Biochemist: What surface does the minibinder cover on this ATP-binding protein from Rhodospirillales?

Structural biologist: A mostly helical face with hydrophobic and charged side chains. All structures and binding effects here are calculated and await experimental testing.

Biochemist: The target sequence is: MVPSPTRVAALQGLGVPADRLDRLSAALRLPPRRPGSPAGEEFGASVLLLVGDAAAVEAPEFWQRPYGAWIEIAGLSDARIVEAAHRAARADLFACVTTVTANRLHLAGRILTGLAALHPMPEAQRDDMELALHEAISNAVVHGNLQVEGMKGLSVEALERFSHDLAARMADPTFADRRIEVAAWLESACAVVEVADEGTGFARPERIDYGASGRGLDLIAAIVEELQLLDGGRRIRMRFPL

The starting binder is: DDARFDLEDDLFFLRFFYGEYKKYERLLEIFGGNGDFSDDEVKDFDKFLDELPDFIEKRFYEIIDQ

In silico complex, binder last:
Amino acid sequence: MVPSPTRVAALQGLGVPADRLDRLSAALRLPPRRPGSPAGEEFGASVLLLVGDAAAVEAPEFWQRPYGAWIEIAGLSDARIVEAAHRAARADLFACVTTVTANRLHLAGRILTGLAALHPMPEAQRDDMELALHEAISNAVVHGNLQVEGMKGLSVEALERFSHDLAARMADPTFADRRIEVAAWLESACAVVEVADEGTGFARPERIDYGASGRGLDLIAAIVEELQLLDGGRRIRMRFPL
Amino acid sequence: DDARFDLEDDLFFLRFFYGEYKKYERLLEIFGGNGDFSDDEVKDFDKFLDELPDFIEKRFYEIIDQ
């Protein structure tokens, strides 16, 4: 039987002004993590990290126990942060970061490290799960938040144009500050991972006219036990057999 | 050597394109032998996988030189 899901039990800020952290601590009814050891927060509990300093969060120690939720706060009102924290409480692992931060972090690898700490798994299985999660996050970044068409072909020219289009959209805060949300939880025989974006949703397939490119959903479908497109295509749910 | 490899942690494109390389490598492993891909698709995948490391390296040096 799978143990009870983890529970967010404390709040910590990374580059967050103390007065703002105090207000959020009160609003969320989460005690601030005290200096030193979080002795009472070992198994079954986690720390929610509010990220004000996106560069600093790249340090590996922030992606290990006791951290189980990460919310980047730049550009979010306190109300939006509280809403995200409530969603984090329903998952074993939860990340809500900007598009820029999601890519900088290699977020798929970070989430898989957390899942492996909760449920050890063979390396080949982790690699496949990471590829599927990376593809889901890449779709959320590229097609969702940045609203960039995928590569049109598998040539160096297509790659250079695609790279240029991505760079242009990443330079525009209207797109780059949109959130990528990843939520993961363990069930008795599987891990469930959801990836969500703040784009316009999936109105129709974009991969009608091109050959081998755009096979990302085929990869995901080959790895996962179940794949669902939700919220008009702005959310993908993947079920991985354990 | 390992410190150099981590030099540009905020370089969006290197991380993304490594993921694309691994994606297409795995797609060929899963689908390439069962006829799901046409001969032209397999050829495109093989060419892309051969060229991508050089493109990543070139892009890396362009970013460093800025």

Each replacement goes into the parent sequence, the best binder so far, and the contact partners we name are the target's. Does methionine in place of Phe12, with glutamine in place of Arg26, make a stronger or weaker candidate?

Structural biologist: The starting binder has no reliable placement, so neither residue has known partners. The variant is predicted to be weaker. It also stays unplaced, leaving no contacts to explain why.

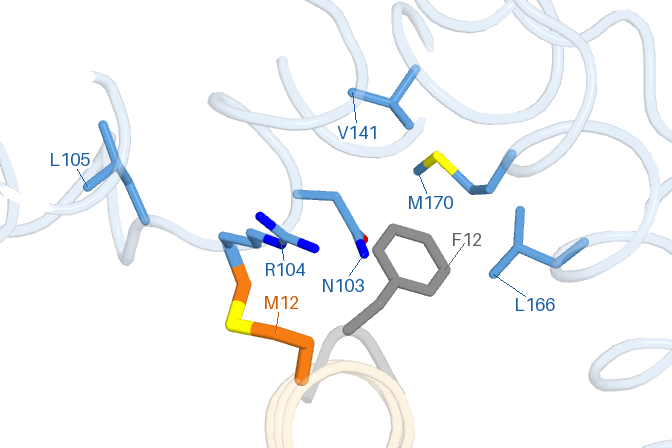
Methionine in place of Phe12 near target Asn103, Leu166 and Met170, with the old side chain gray, the new one orange and target residues blue. These views use one predicted model apiece and draw its polar contacts as dashes; some don't hold up in repeat predictions, and the text doesn't count them.

Biochemist: What is the expected outcome of glutamate in place of Arg15, in the first helix?

Structural biologist: Likely comparable. The model still cannot position the binder, so this charge reversal teaches little, and the parent sequence stays.

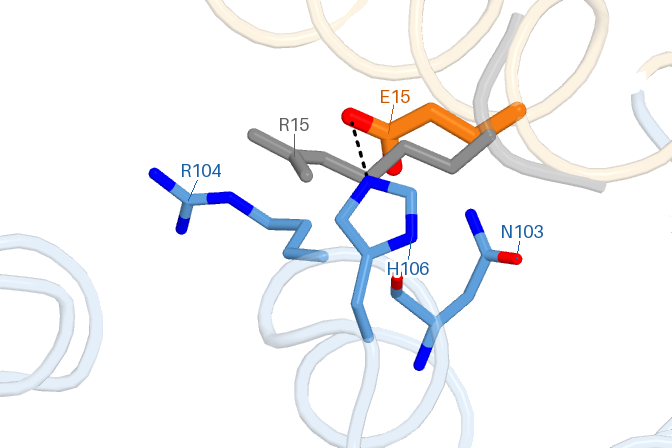
Glutamate in place of Arg15, with target Asn103, Arg104 and His106.

Biochemist: Is tyrosine in place of nearby Phe17 neutral?

Structural biologist: No, it is predicted to help, and it is kept. The binder now settles on the target, with Tyr17 against Leu159 and hydrogen-bonded to Ser163. The added hydroxyl probably gives a hydrophobic contact a specific orientation.

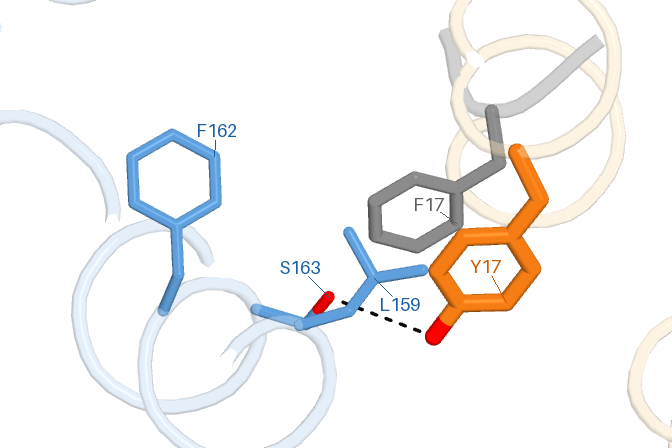
Tyrosine in place of Phe17, with target Leu159, Phe162 and Ser163.

Biochemist: Phe37, in the binder's loop, rests against Arg215. Does leucine in its place gain or lose affinity?

Structural biologist: It gains predicted affinity and carries forward. Leucine only grazes Arg215, but the backbone of binder Asp36 now hydrogen-bonds to that arginine. Perhaps the smaller side chain lets the loop approach.

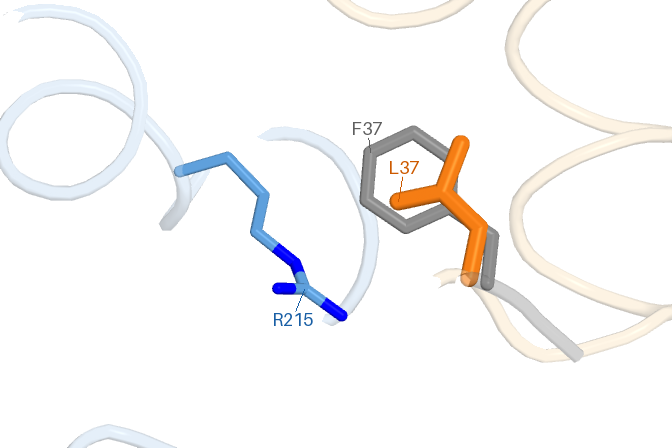
Leucine in place of Phe37, with target Arg215.

Biochemist: Arg26 forms a salt bridge with Asp128 and lies against Leu131 and Leu219. Asp44, in the second helix, brushes Leu154 and Ala212. Is leucine in place of Arg26, with glutamate in place of Asp44, a downgrade?

Structural biologist: Yes, a predicted downgrade. Glu44 reaches Leu154 and bonds to its backbone, but Leu26 retains only Leu219. The lost salt bridge may matter, though the pair cannot be separated.

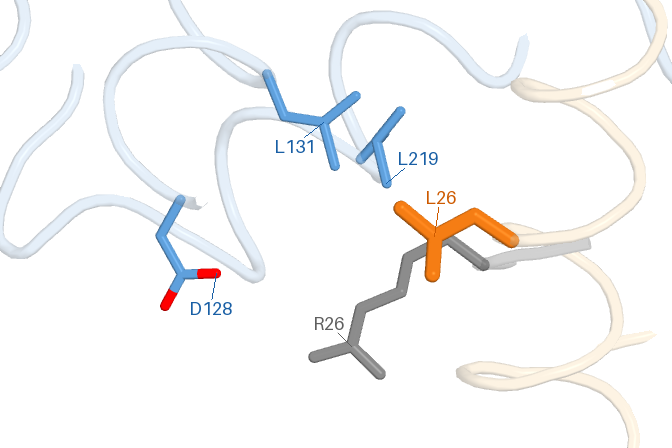
Leucine in place of Arg26, with target Asp128, Leu131 and Leu219.

Biochemist: In the first helix, Asp9 has no lasting partner and Phe16 meets Leu159 and Phe162. Stronger or weaker with glutamine in place of Asp9 and tyrosine in place of Phe16?

Structural biologist: Stronger, the model suggests, and both stay. Gln9 skims Ala167 and Met170, Tyr16 contacts His134 and Phe162, and binder Arg15 bonds to the Asn103 backbone. Tyrosine may suit this partly polar spot, but either replacement could be responsible.

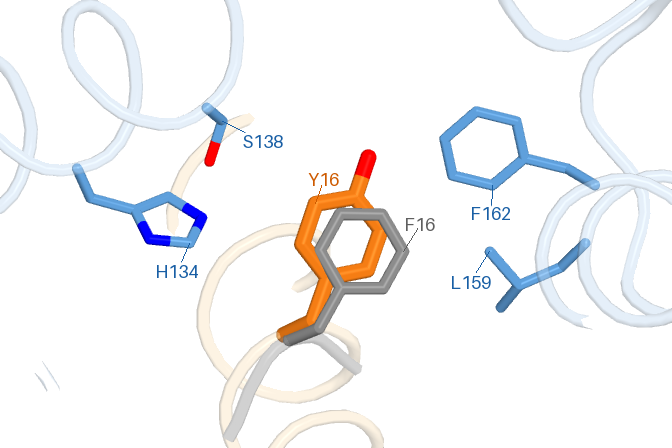
Tyrosine in place of Phe16, with target His134, Ser138, Leu159 and Phe162.

Biochemist: Phe13 covers Ser163, Leu166 and Ala167. What do you expect from isoleucine in its place?

Structural biologist: Likely impaired binding. Ile13 loses Ala167, presumably because it spans less of that helix than the ring does.

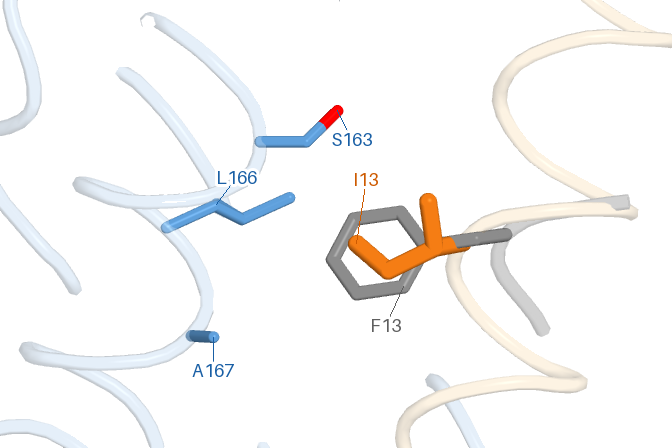
Isoleucine in place of Phe13, with target Ser163, Leu166 and Ala167.

Biochemist: Phe48, in the second helix, touches Leu154, Ser155 and Leu159. Is leucine in its place neutral?

Structural biologist: No, it is computed to be detrimental. Leu48 holds the first two but misses Leu159, suggesting that this hydrophobic patch needs the ring's reach.

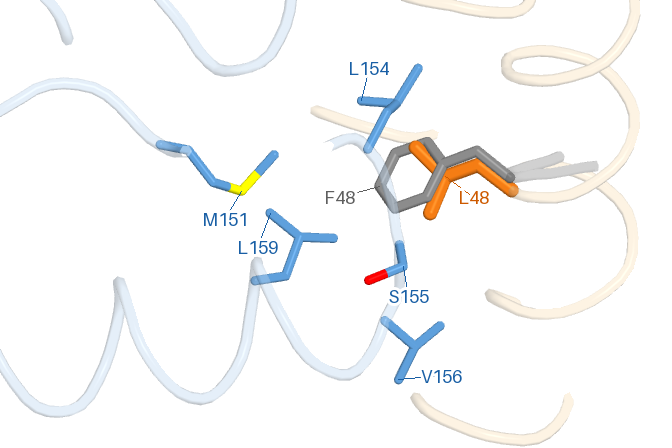
Leucine in place of Phe48, with target Leu154, Ser155 and Leu159.

Biochemist: Leu37 grazes Arg215, and Phe45, in the second helix, sits against Leu154 and Ala212. Does asparagine in place of Leu37, with leucine in place of Phe45, gain or lose affinity?

Structural biologist: It loses a great deal of predicted affinity, and the binder no longer docks reliably. Both changes reduce hydrophobic bulk, which might loosen the interface or the binder's fold. Neither can be blamed alone.

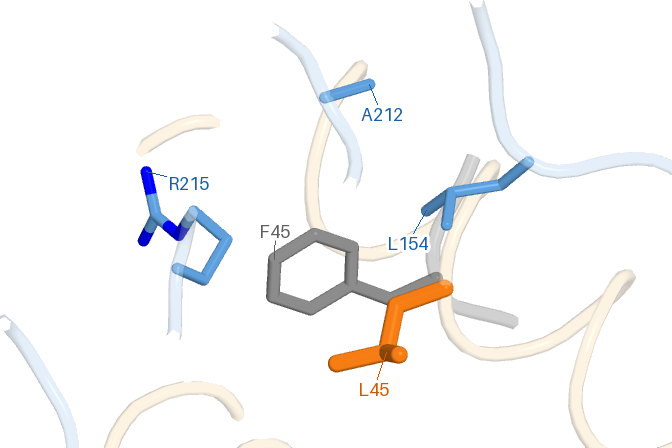
Leucine in place of Phe45, with target Leu154, Ala212 and Arg215.

Biochemist: Further along that helix, Phe55 contacts Val156, Leu159 and Glu160. Is tyrosine in place of Phe55, with threonine in place of Leu37, a downgrade?

Structural biologist: Yes, a large one in the predictions. Tyr55 keeps its partners and adds a hydrogen bond to Glu160, while Thr37 still grazes Arg215. Binder Phe48 loses Leu159, but the contacts hardly explain so large a drop. Both variants with a polar residue 37 fare badly, though neither isolates it.

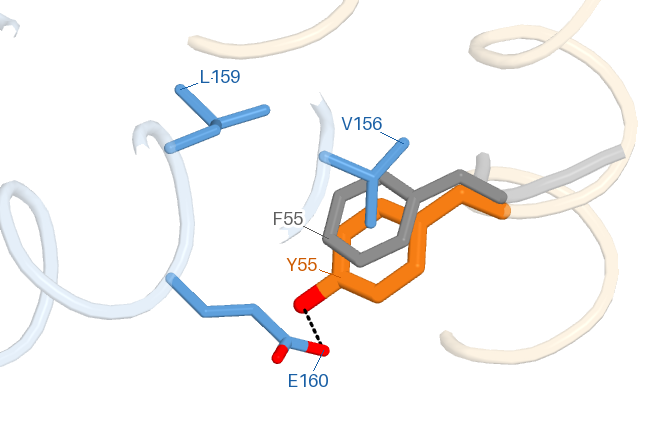
Tyrosine in place of Phe55, with target Val156, Leu159 and Glu160.

Biochemist: Phe31, late in the first helix, lies against Asp218 and Ala222. Stronger or weaker with leucine in its place?

Structural biologist: Weaker, by the model. Leu31 only brushes those residues and Arg215, so the broad ring probably fits more snugly.

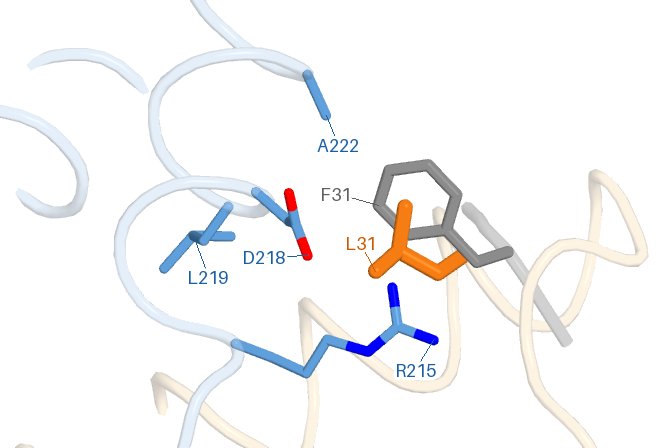
Leucine in place of Phe31, with target Arg215, Asp218 and Ala222.

Biochemist: Glu51, in the second helix, sits near the like-charged Glu157, and Phe13 still covers Ser163, Leu166 and Ala167. What is expected of leucine in place of Glu51 with isoleucine in place of Phe13?

Structural biologist: Likely improved binding, and both enter the parent sequence. Leu51 nestles against Leu154 and Ser155, while Ile13 touches only Leu166. Binder Phe5 gains Ala171, and Tyr16 gains Ser138 and Val142, though some other contacts with Leu154 and Ser155 disappear. Since Ile13 alone is unfavorable, Leu51 probably drives the gain, trading charge repulsion for hydrophobic contact.

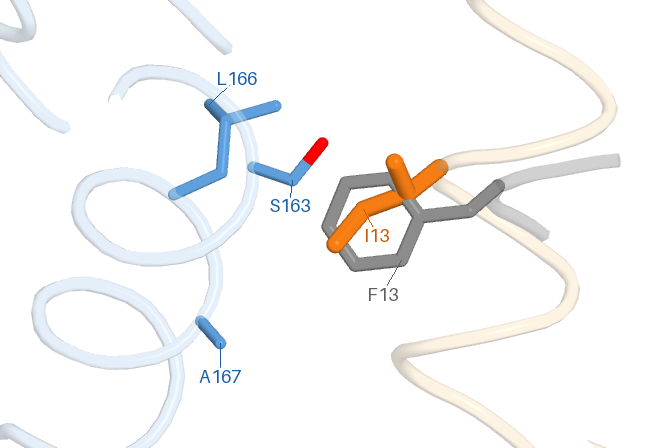
Isoleucine in place of Phe13, with target Ser163, Leu166 and Ala167.

Biochemist: In the first helix, Glu20 hydrogen-bonds to His134 near the like-charged Glu135, and Leu27 meets Arg215 and Leu219. Is glutamine in place of Glu20, with isoleucine in place of Leu27, neutral?

Structural biologist: No, it is predicted to hurt. Ile27 keeps both partners, but Gln20 loses the His134 bond and only skims Glu135. That bond may outweigh the repulsion, although isoleucine's lower helix propensity could also contribute.

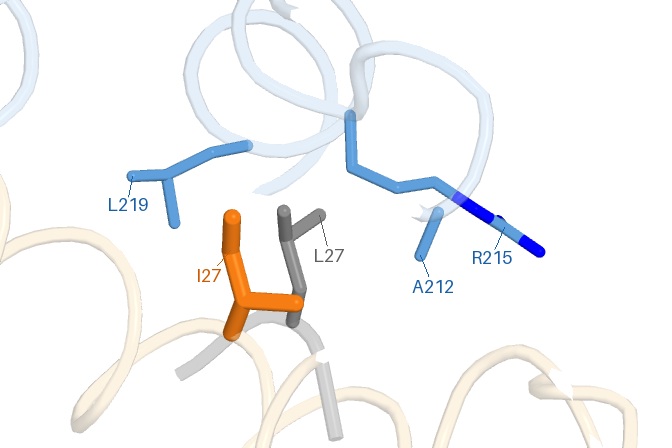
Isoleucine in place of Leu27, with target Arg215 and Leu219.

Biochemist: Arg15 bonds to the Asn103 backbone and leans on His106. Does asparagine in its place gain or lose affinity?

Structural biologist: It loses modelled affinity. Asn15 bonds to Asn103 but misses His106, and hydrogen bonds from binder Glu20 and Lys47 vanish. Arginine's length may help seat the helix. Glutamate's earlier tie comes from an unplaced binder, so it hardly tests this.

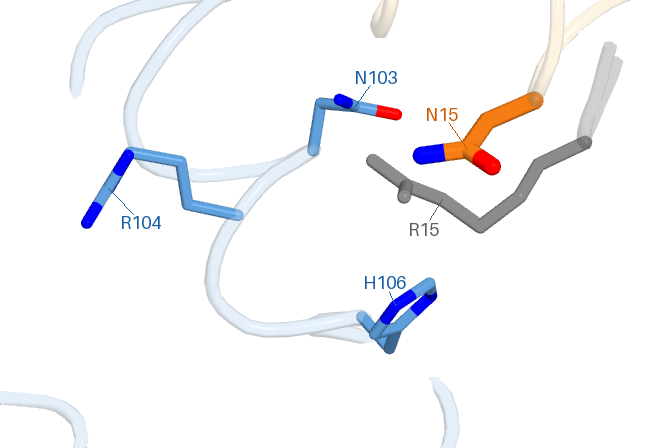
Asparagine in place of Arg15, with target Asn103 and His106.

Biochemist: Ile30, in the first helix, touches Ala222, while Arg59, in the second, has no regular partner. Is methionine in place of Ile30, with tyrosine in place of Arg59, a downgrade?

Structural biologist: Yes, a computed downgrade. Met30 keeps Ala222, Tyr59 grazes Ser163, and binder Lys58 pairs with Glu160, but binder Lys47 loses its hold on Leu154. The contacts give no clear cause.

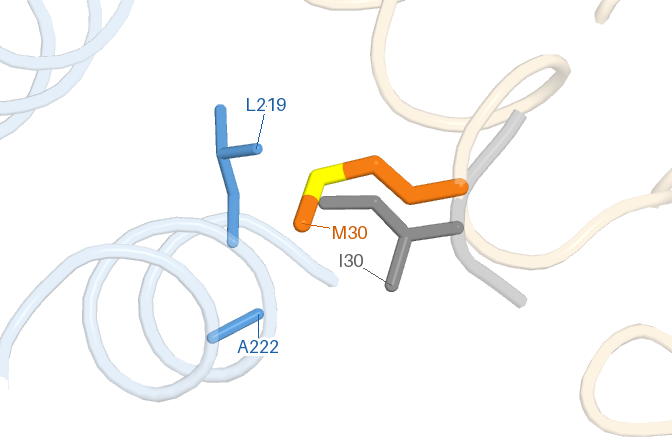
Methionine in place of Ile30, with target Leu219 and Ala222.

Biochemist: Which design is best overall?

Structural biologist: The one carrying Gln9, Ile13, Tyr16, Tyr17, Leu37 and Leu51. It is predicted to bind far better than the start, with a well-defined interface.

Its sequence is: DDARFDLEQDLFILRYYYGEYKKYERLLEIFGGNGDLSDDEVKDFDKFLDLLPDFIEKRFYEIIDQ

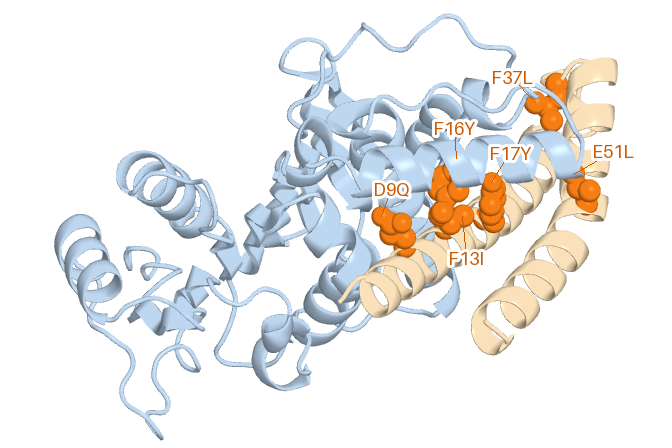
The final complex, with the target pale blue, the binder pale orange and side chains that differ from the start as orange spheres.

Biochemist: So what does this target want from a binder?

Structural biologist: The predictions favor hydrophobic side chains around target Leu154 and Leu159, supplied by binder Phe48, Leu51, Leu52 and Phe55, and a tyrosine at 17 that also bonds to Ser163. Binder Tyr16 covers Val142 and Phe162, Phe31 lies against Asp218, and leucine suits the loop at 37, beside Arg215. Polar anchors complete the modelled interface, with binder Arg15 reaching Asn103, Glu20 reaching His134 and Arg26 reaching Asp128.

The predictions disfavor shrinking the rings at 31 and 48, or at 13 on its own, and shortening Arg15. With less certainty, they also argue against an acid at 51, a polar residue at 37, and giving up Arg26 or Glu20.